# Substitutions in a minibinder against nucleoid-associated protein SACE_0254

The target is nucleoid-associated protein SACE_0254, from Actinomycetes.

Target sequence: MQPGGQPNMQQIMEQAQKMQQQLMTAQQELAEAEVSGSAGGGLVTAVVSGSGELKSVAIDPKAVDPDDTDTLSDLVVAAVRDANRAAQELQQEKMGPVTGALGGGQGLGGLGLPGL

Starting binder: SPSRRGIGLSITEEVRRQAREILDVVERLIAEVRALVREIVREGDEGERRRLAREARAVLRMIEYELRLLSPLGHPDRVARLLGEVAEIRRMLD

Computed backbone of the complex, before any changes:
């Protein structure tokens, strides 16, 4: 911490580097992760990335009735929403270290200023 | 219920809050860089001023990259404004 409470350029660089590393790690882990959700007791399963991008949907043939496509559509929506809930939890997990390192609960802690 | 939450609504609220906290820190870093850049442009020794300007540009590039990583996390207007501030500071070094 710089005397007088004002950070110098080196301290700002170190803070920015730490933040960048943590954000990049979180983004990479989310992009590489896959999570799933299901509906209808497993009749429909959706897989999304950690960022919520839909990657696949698997439909059990027992869920398919050509005379009732509304039920299948509802099951697909439900499975995707369930998969996105799991992705939400993963996103919070990966973002937690970033907010913790920056603030430690203090807002300005990353600038080397104790809660003045 | 998990299936009711759809893509991004609940995640966006908590992730948006987390991103807001990070953006608060980034905005303060930008203000500190601006203050230091004002001192750099007043440096009379051209060799030292050029050296300090290179360091400031490196910091500004890192801040820009961090703002890009935060861009999809629910605060697009704030990110755009802060990128504009970074561009202003970079122009002070030209």
């Amino acid at each position: 911490m710089q005397p007088g409470g004002q950070p110098n350029m080196q301290q700002i660089m170190e803070q920015a580097q730490k933040m960048q590393q943590q954000l990049m790690t979180a983004q990479q882990e989310l992009a590489e992760a896959e999570v799933s959700g299901s509906a209808g007791g497993g009749l429909v399963t959706a897989v999304v990335s950690g960022s919520g991008e839909l990657k696949s949907v698997a439909i059990d043939p027992k869920a398919v009735d050509p005379d009732d496509t509304d039920t299948l559509s509802d099951l697909v929506v439900a499975a995707v929403r369930d998969a996105n809930r799991a992705a939400q939890e993963l996103q919070q997990e990966k973002m937690g270290p970033v907010t913790g390192a920056l603030g430690g609960g203090q807002g300005l802690g990353g600038l080397g200023l104790p809660g003045l | 219920s998990p299936s009711r939450r759809g893509i991004g609504l609940s995640i966006t609220e908590e992730v948006r809050r987390q991103a807001r906290e990070i953006l608060d820190v980034v905005e303060r870093l930008i203000a500190e860089v601006r203050a230091l850049v004002r001192e750099i442009v007043r440096e009379g020794d051209e060799g030292e001023r050029r050296r300090l300007a290179r360091e400031a540009r490196a910091v500004l590039r890192m801040i820009e990259y961090e703002l890009r990583l935060l861009s999809p996390l629910g605060h697009p207007d704030r990110v755009a404004r802060l990128l504009g501030e970074v561009a202003e500071i970079r122009r002070m070094l030209d």

Nothing here rests on a binding experiment: structures and outcomes alike are computed predictions.

## Step 1

What does E14P + L69K do to the starting binder?

Result: Predicted binding is reduced, and the start remains the working design. Binder E14 lies against target Q92, and binder L69 against target L23 and M24, but the variant cannot be placed reliably. Proline may disrupt helix 1, and lysine brings charge to a nonpolar patch; either could be responsible.

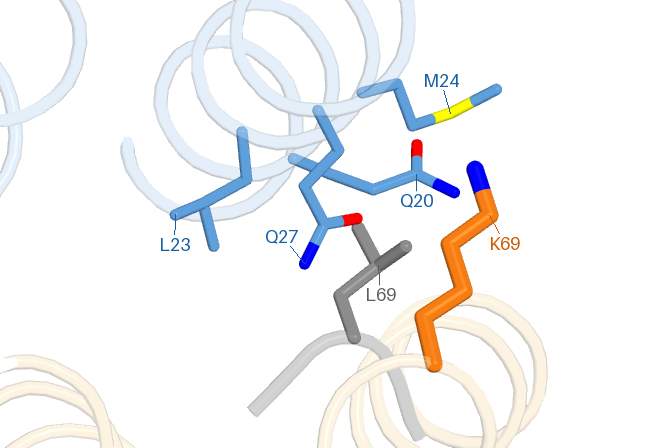
L69K near target Q20, L23, M24 and Q27, with the old side chain gray, the new one orange and target residues blue. Only one of the repeated predictions is pictured each time, with dashes for its possible hydrogen bonds; the description keeps to bonds found in a majority of the models.

## Step 2

How does R5P + L9F fare?

Result: Predicted binding is unchanged, and neither substitution is kept. Binder loop position 5 makes no lasting contact as arginine or proline. Binder L9 only grazes target Q88, and phenylalanine finds no stable partner.

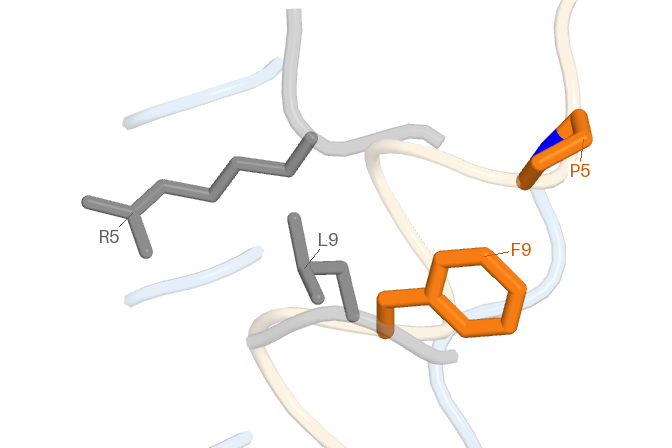
L9F and R5P, with the old binder overlaid on the new pose and no target residue near enough to draw.

## Step 3

What follows from E66I in helix 2?

Result: Predicted affinity increases, and E66I enters the working design. The glutamate meets target A16, M19, Q20 and L23 and hydrogen-bonds to the Q20 backbone. Isoleucine retains A16, M19 and Q20, while binder V25 gains contact with target M19. This largely nonpolar patch probably suits a hydrocarbon better than a charge, even at the cost of a hydrogen bond.

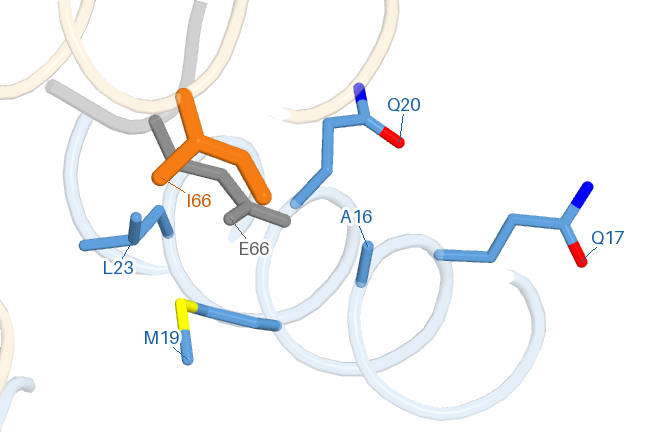
E66I among target A16, Q17, M19, Q20 and L23.

## Step 4

Does E21D in helix 1 make a difference?

Result: The substitution is computed to be neutral and is dropped. Glutamate brushes target T99, and the shorter aspartate brushes target L102, so both stay at the margin of the interface.

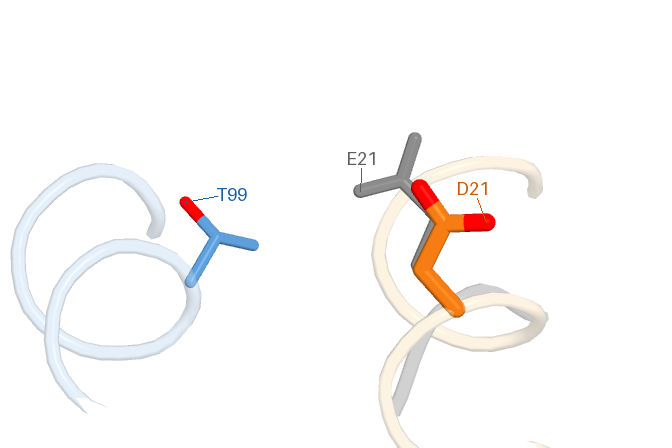
E21D beside target T99.

## Step 5

What is the effect of S10Q?

Result: Predicted affinity holds level, so serine stays. This binder loop residue has no regular target partner, and the longer glutamine only just reaches target Q91.

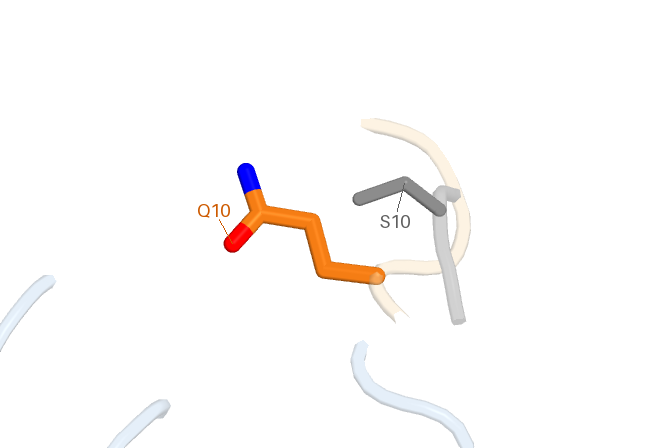
S10Q, with no target residue close enough to show.

## Step 6

How does Y65R + L73F compare with the working design?

Result: The pair is superior by the score, and both are carried forward. In helix 2, binder Y65 rests on target Q20 and M24, whereas arginine only skims Q20. Binder loop residue L73 grazes target Q27, while phenylalanine has no persistent contact in this model. Binder L69 also loses a backbone hydrogen bond with target Q27. These contacts do not explain the gain.

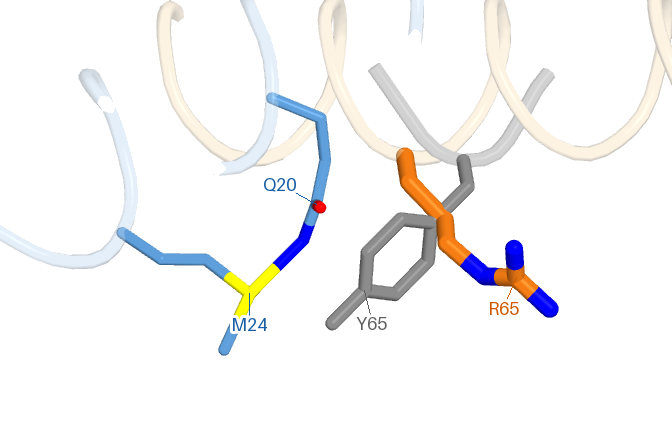
Y65R next to target Q20 and M24.

## Step 7

What happens with E32Y + I66V?

Result: Predicted affinity decreases sharply, and the pair is discarded. Binder E32 contacts target Q6 and P7, and binder I66 contacts target A16, M19 and Q20; afterward, no dependable binding arrangement emerges. The bulky tyrosine may fit poorly against the target loop, or valine may fill too little space, but this step cannot separate them.

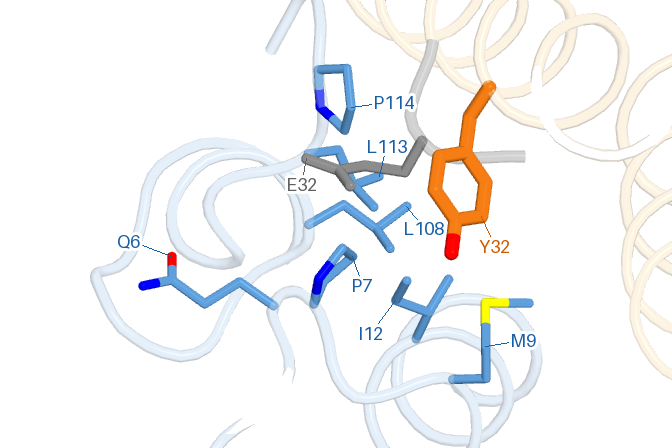
E32Y with target Q6, P7, M9, I12, L108, L113 and P114.

## Step 8

Where does E14Q + L70M leave the design?

Result: It is about equal by the score, and the pair is not adopted. Glutamine keeps the contact with target Q92 and adds a hydrogen bond to it, while methionine meets target L23 as leucine does. Binder I11 gains contact with target Q88, E89 and Q92, but binder V15 loses target Q91, so the changes may offset one another.

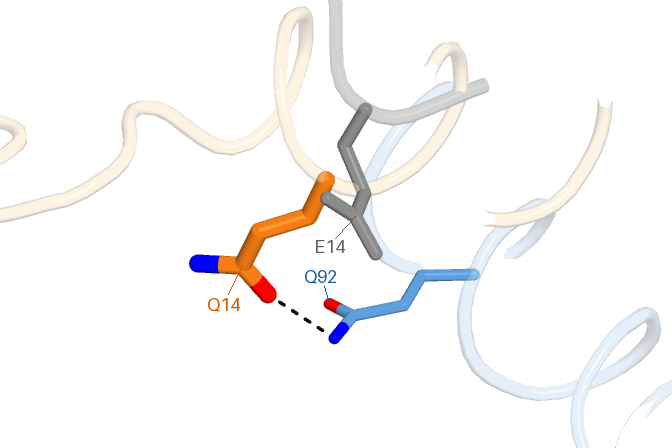
E14Q beside target Q92.

## Step 9

Does G8A alter the prediction?

Result: Predicted binding is essentially unchanged, and glycine remains. Neither residue engages the target consistently from this binder loop. Binder A56 loses contact with target M9 at no evident cost.

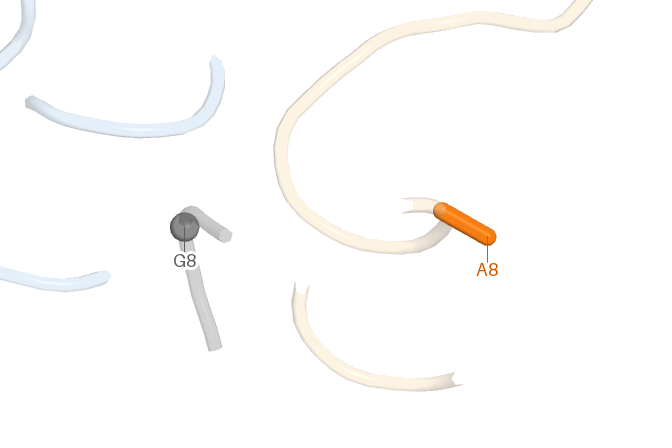
G8A, with the old binder superimposed on the new pose and no target residue within drawing range.

## Step 10

What does V15Q do in helix 1?

Result: It is computed to be strongly unfavorable, so valine stays. Binder V15 sits against target Q91 and Q92, and the glutamine variant has no reliable placement. Although those target residues are polar, their side chains have hydrocarbon stems, which may need a compact, nonpolar partner.

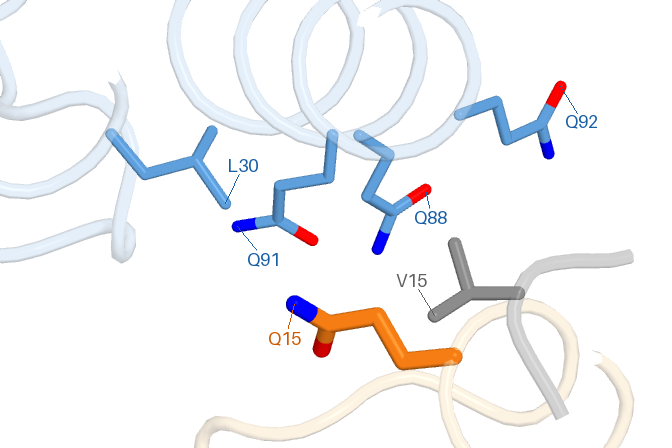
V15Q among target L30, Q88, Q91 and Q92.

## Step 11

How does the design respond to R17Y + R65S?

Result: Predicted affinity stays about the same, and both arginines remain. Binder position 17 has no lasting contact either way, while S65 turns a faint touch on target Q20 into a hydrogen bond. Binder I66 gains target L23, but binder V26 and A56 lose target M19 and M9, respectively. As in step 8, an added hydrogen bond comes with no net benefit.

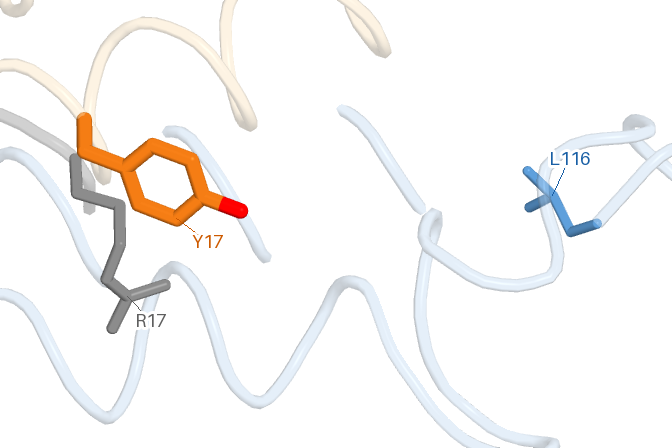
R17Y near target L116.

## Step 12

What comes of E21K + I66V?

Result: The pair is computed to be neutral and is set aside. Binder E21 lightly touches target T99 and L102, and lysine grazes only L102. Valine retains target M19 and Q20 but loses A16, while binder L29 gains target I12. Since valine is tolerated here, E32Y is the likelier cause of the drop in step 7.

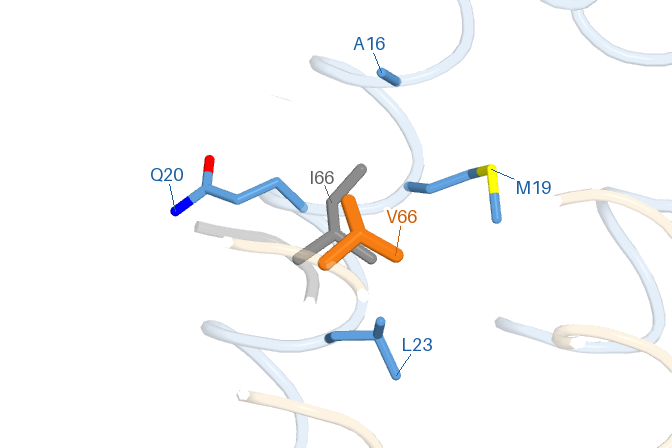
I66V facing target A16, M19, Q20 and L23.

## Step 13

How does Q18K in helix 1 fare?

Result: The variant is inferior by the score, so glutamine is retained. Binder Q18 hydrogen-bonds to the backbone of target Q92 and lies against target M95 and T99. Lysine keeps only T99, and a new hydrogen bond from binder E14 to target Q92 does not make up the difference. The neutral amide seems to fit this site better than a longer, charged side chain.

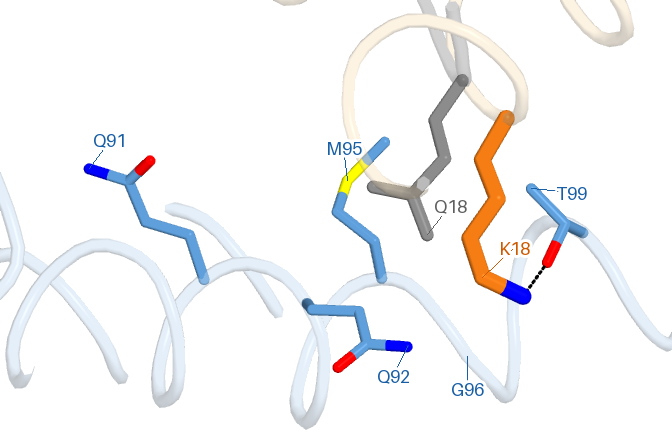
Q18K with target Q91, Q92, M95, G96 and T99.

## Step 14

What is the outcome of T12R + M62V?

Result: Predicted binding is improved, and both join the working design. Arginine touches target Q88 more lightly than threonine does, and valine preserves methionine's contacts with target M13, A16, Q17 and Q20. Binder I11 gains target Q88 and E89, and binder Q18 adds packing against target Q92. Valine may cover its patch with less flexibility to lose, though neither substitution can be credited alone.

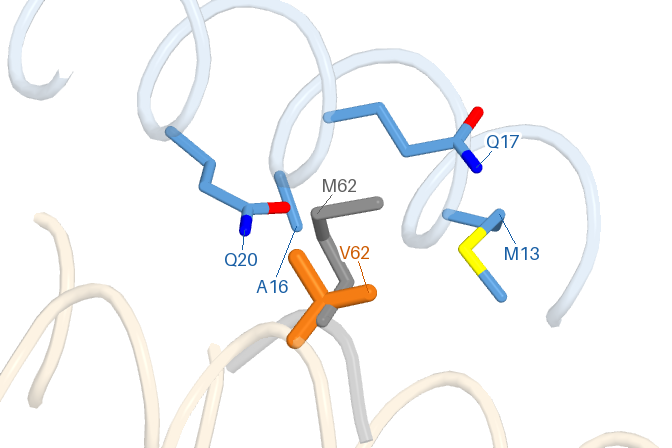
M62V against target M13, A16, Q17 and Q20.

## Step 15

What does Q18F + V62I change?

Result: Predicted binding is greatly reduced, and neither is kept. Phenylalanine cannot make the hydrogen bond to target Q92 and retains only target M95. Isoleucine holds target A16 and Q17 but loses M13 and Q20. The binder shifts: its I11 trades target E89 for N84, its E14 trades target Q92 for Q88, and its V15 leaves target Q91. Step 13 makes the loss of binder Q18 a plausible cause, although added bulk at position 62 may contribute.

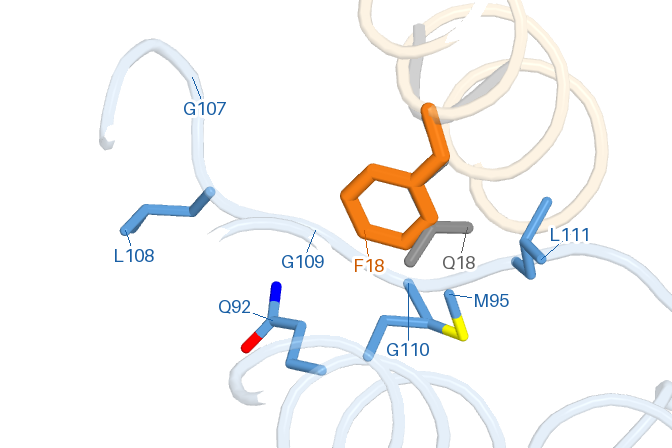
Q18F, with the old binder overlaid on the new pose, near target Q92, M95 and G107 through L111.

## Step 16

What is the effect of I11A in helix 1?

Result: It is computed to be favorable and is adopted. Alanine contacts target Q88 and E89 just as isoleucine does, so the contacts alone give no explanation. Alanine may stabilize the helix or place less hydrophobic bulk beside these polar residues.

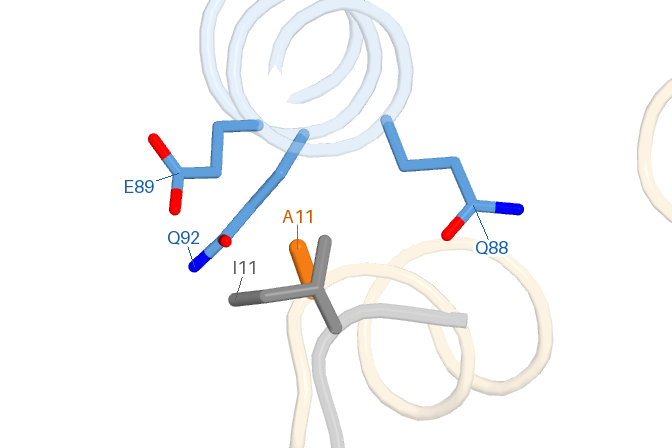
I11A beside target Q88, E89 and Q92.

## Which design ranks highest?

The best design carries I11A + T12R + M62V + Y65R + E66I + L73F. It is far superior to the start by the score, and its interface is predicted with confidence.

Final binder: SPSRRGIGLSAREEVRRQAREILDVVERLIAEVRALVREIVREGDEGERRRLAREARAVLRVIERILRLLSPFGHPDRVARLLGEVAEIRRMLD

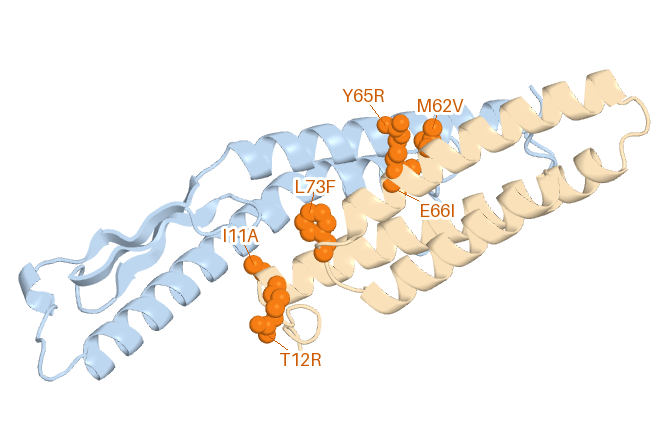
The final complex, with the target pale blue, the binder pale orange and side chains that differ from the start as orange spheres.

## What does this target want from a binder?

The predictions favor nonpolar side chains along the target helix running from M9 to Q27. Binder I66 is the clearest case, outranking glutamate against target A16, M19, Q20 and L23. Binder V59, V62, L69 and L70 extend that face, with I22, V25, L29, V33 and L36 alongside, though most of these are untested. Binder I22 and V25 also reach target L102.

Against target Q88 to T99, the predictions favor a small residue at binder position 11, compact valine at 15 and glutamine at 18, hydrogen-bonded to the target Q92 backbone. Binder R12 with V62, and R65 with F73, are supported only as pairs; in the final model, F73 reaches target Q91 and M95.

They disfavor glutamine at binder position 15 and lysine at 18. E14P, L69K, E32Y, Q18F and V62I warrant caution, having appeared only in unfavorable pairs. The substitutions tried at binder positions 5, 8, 9, 10, 17 and 21, which have little contact with the target, leave predicted binding about the same.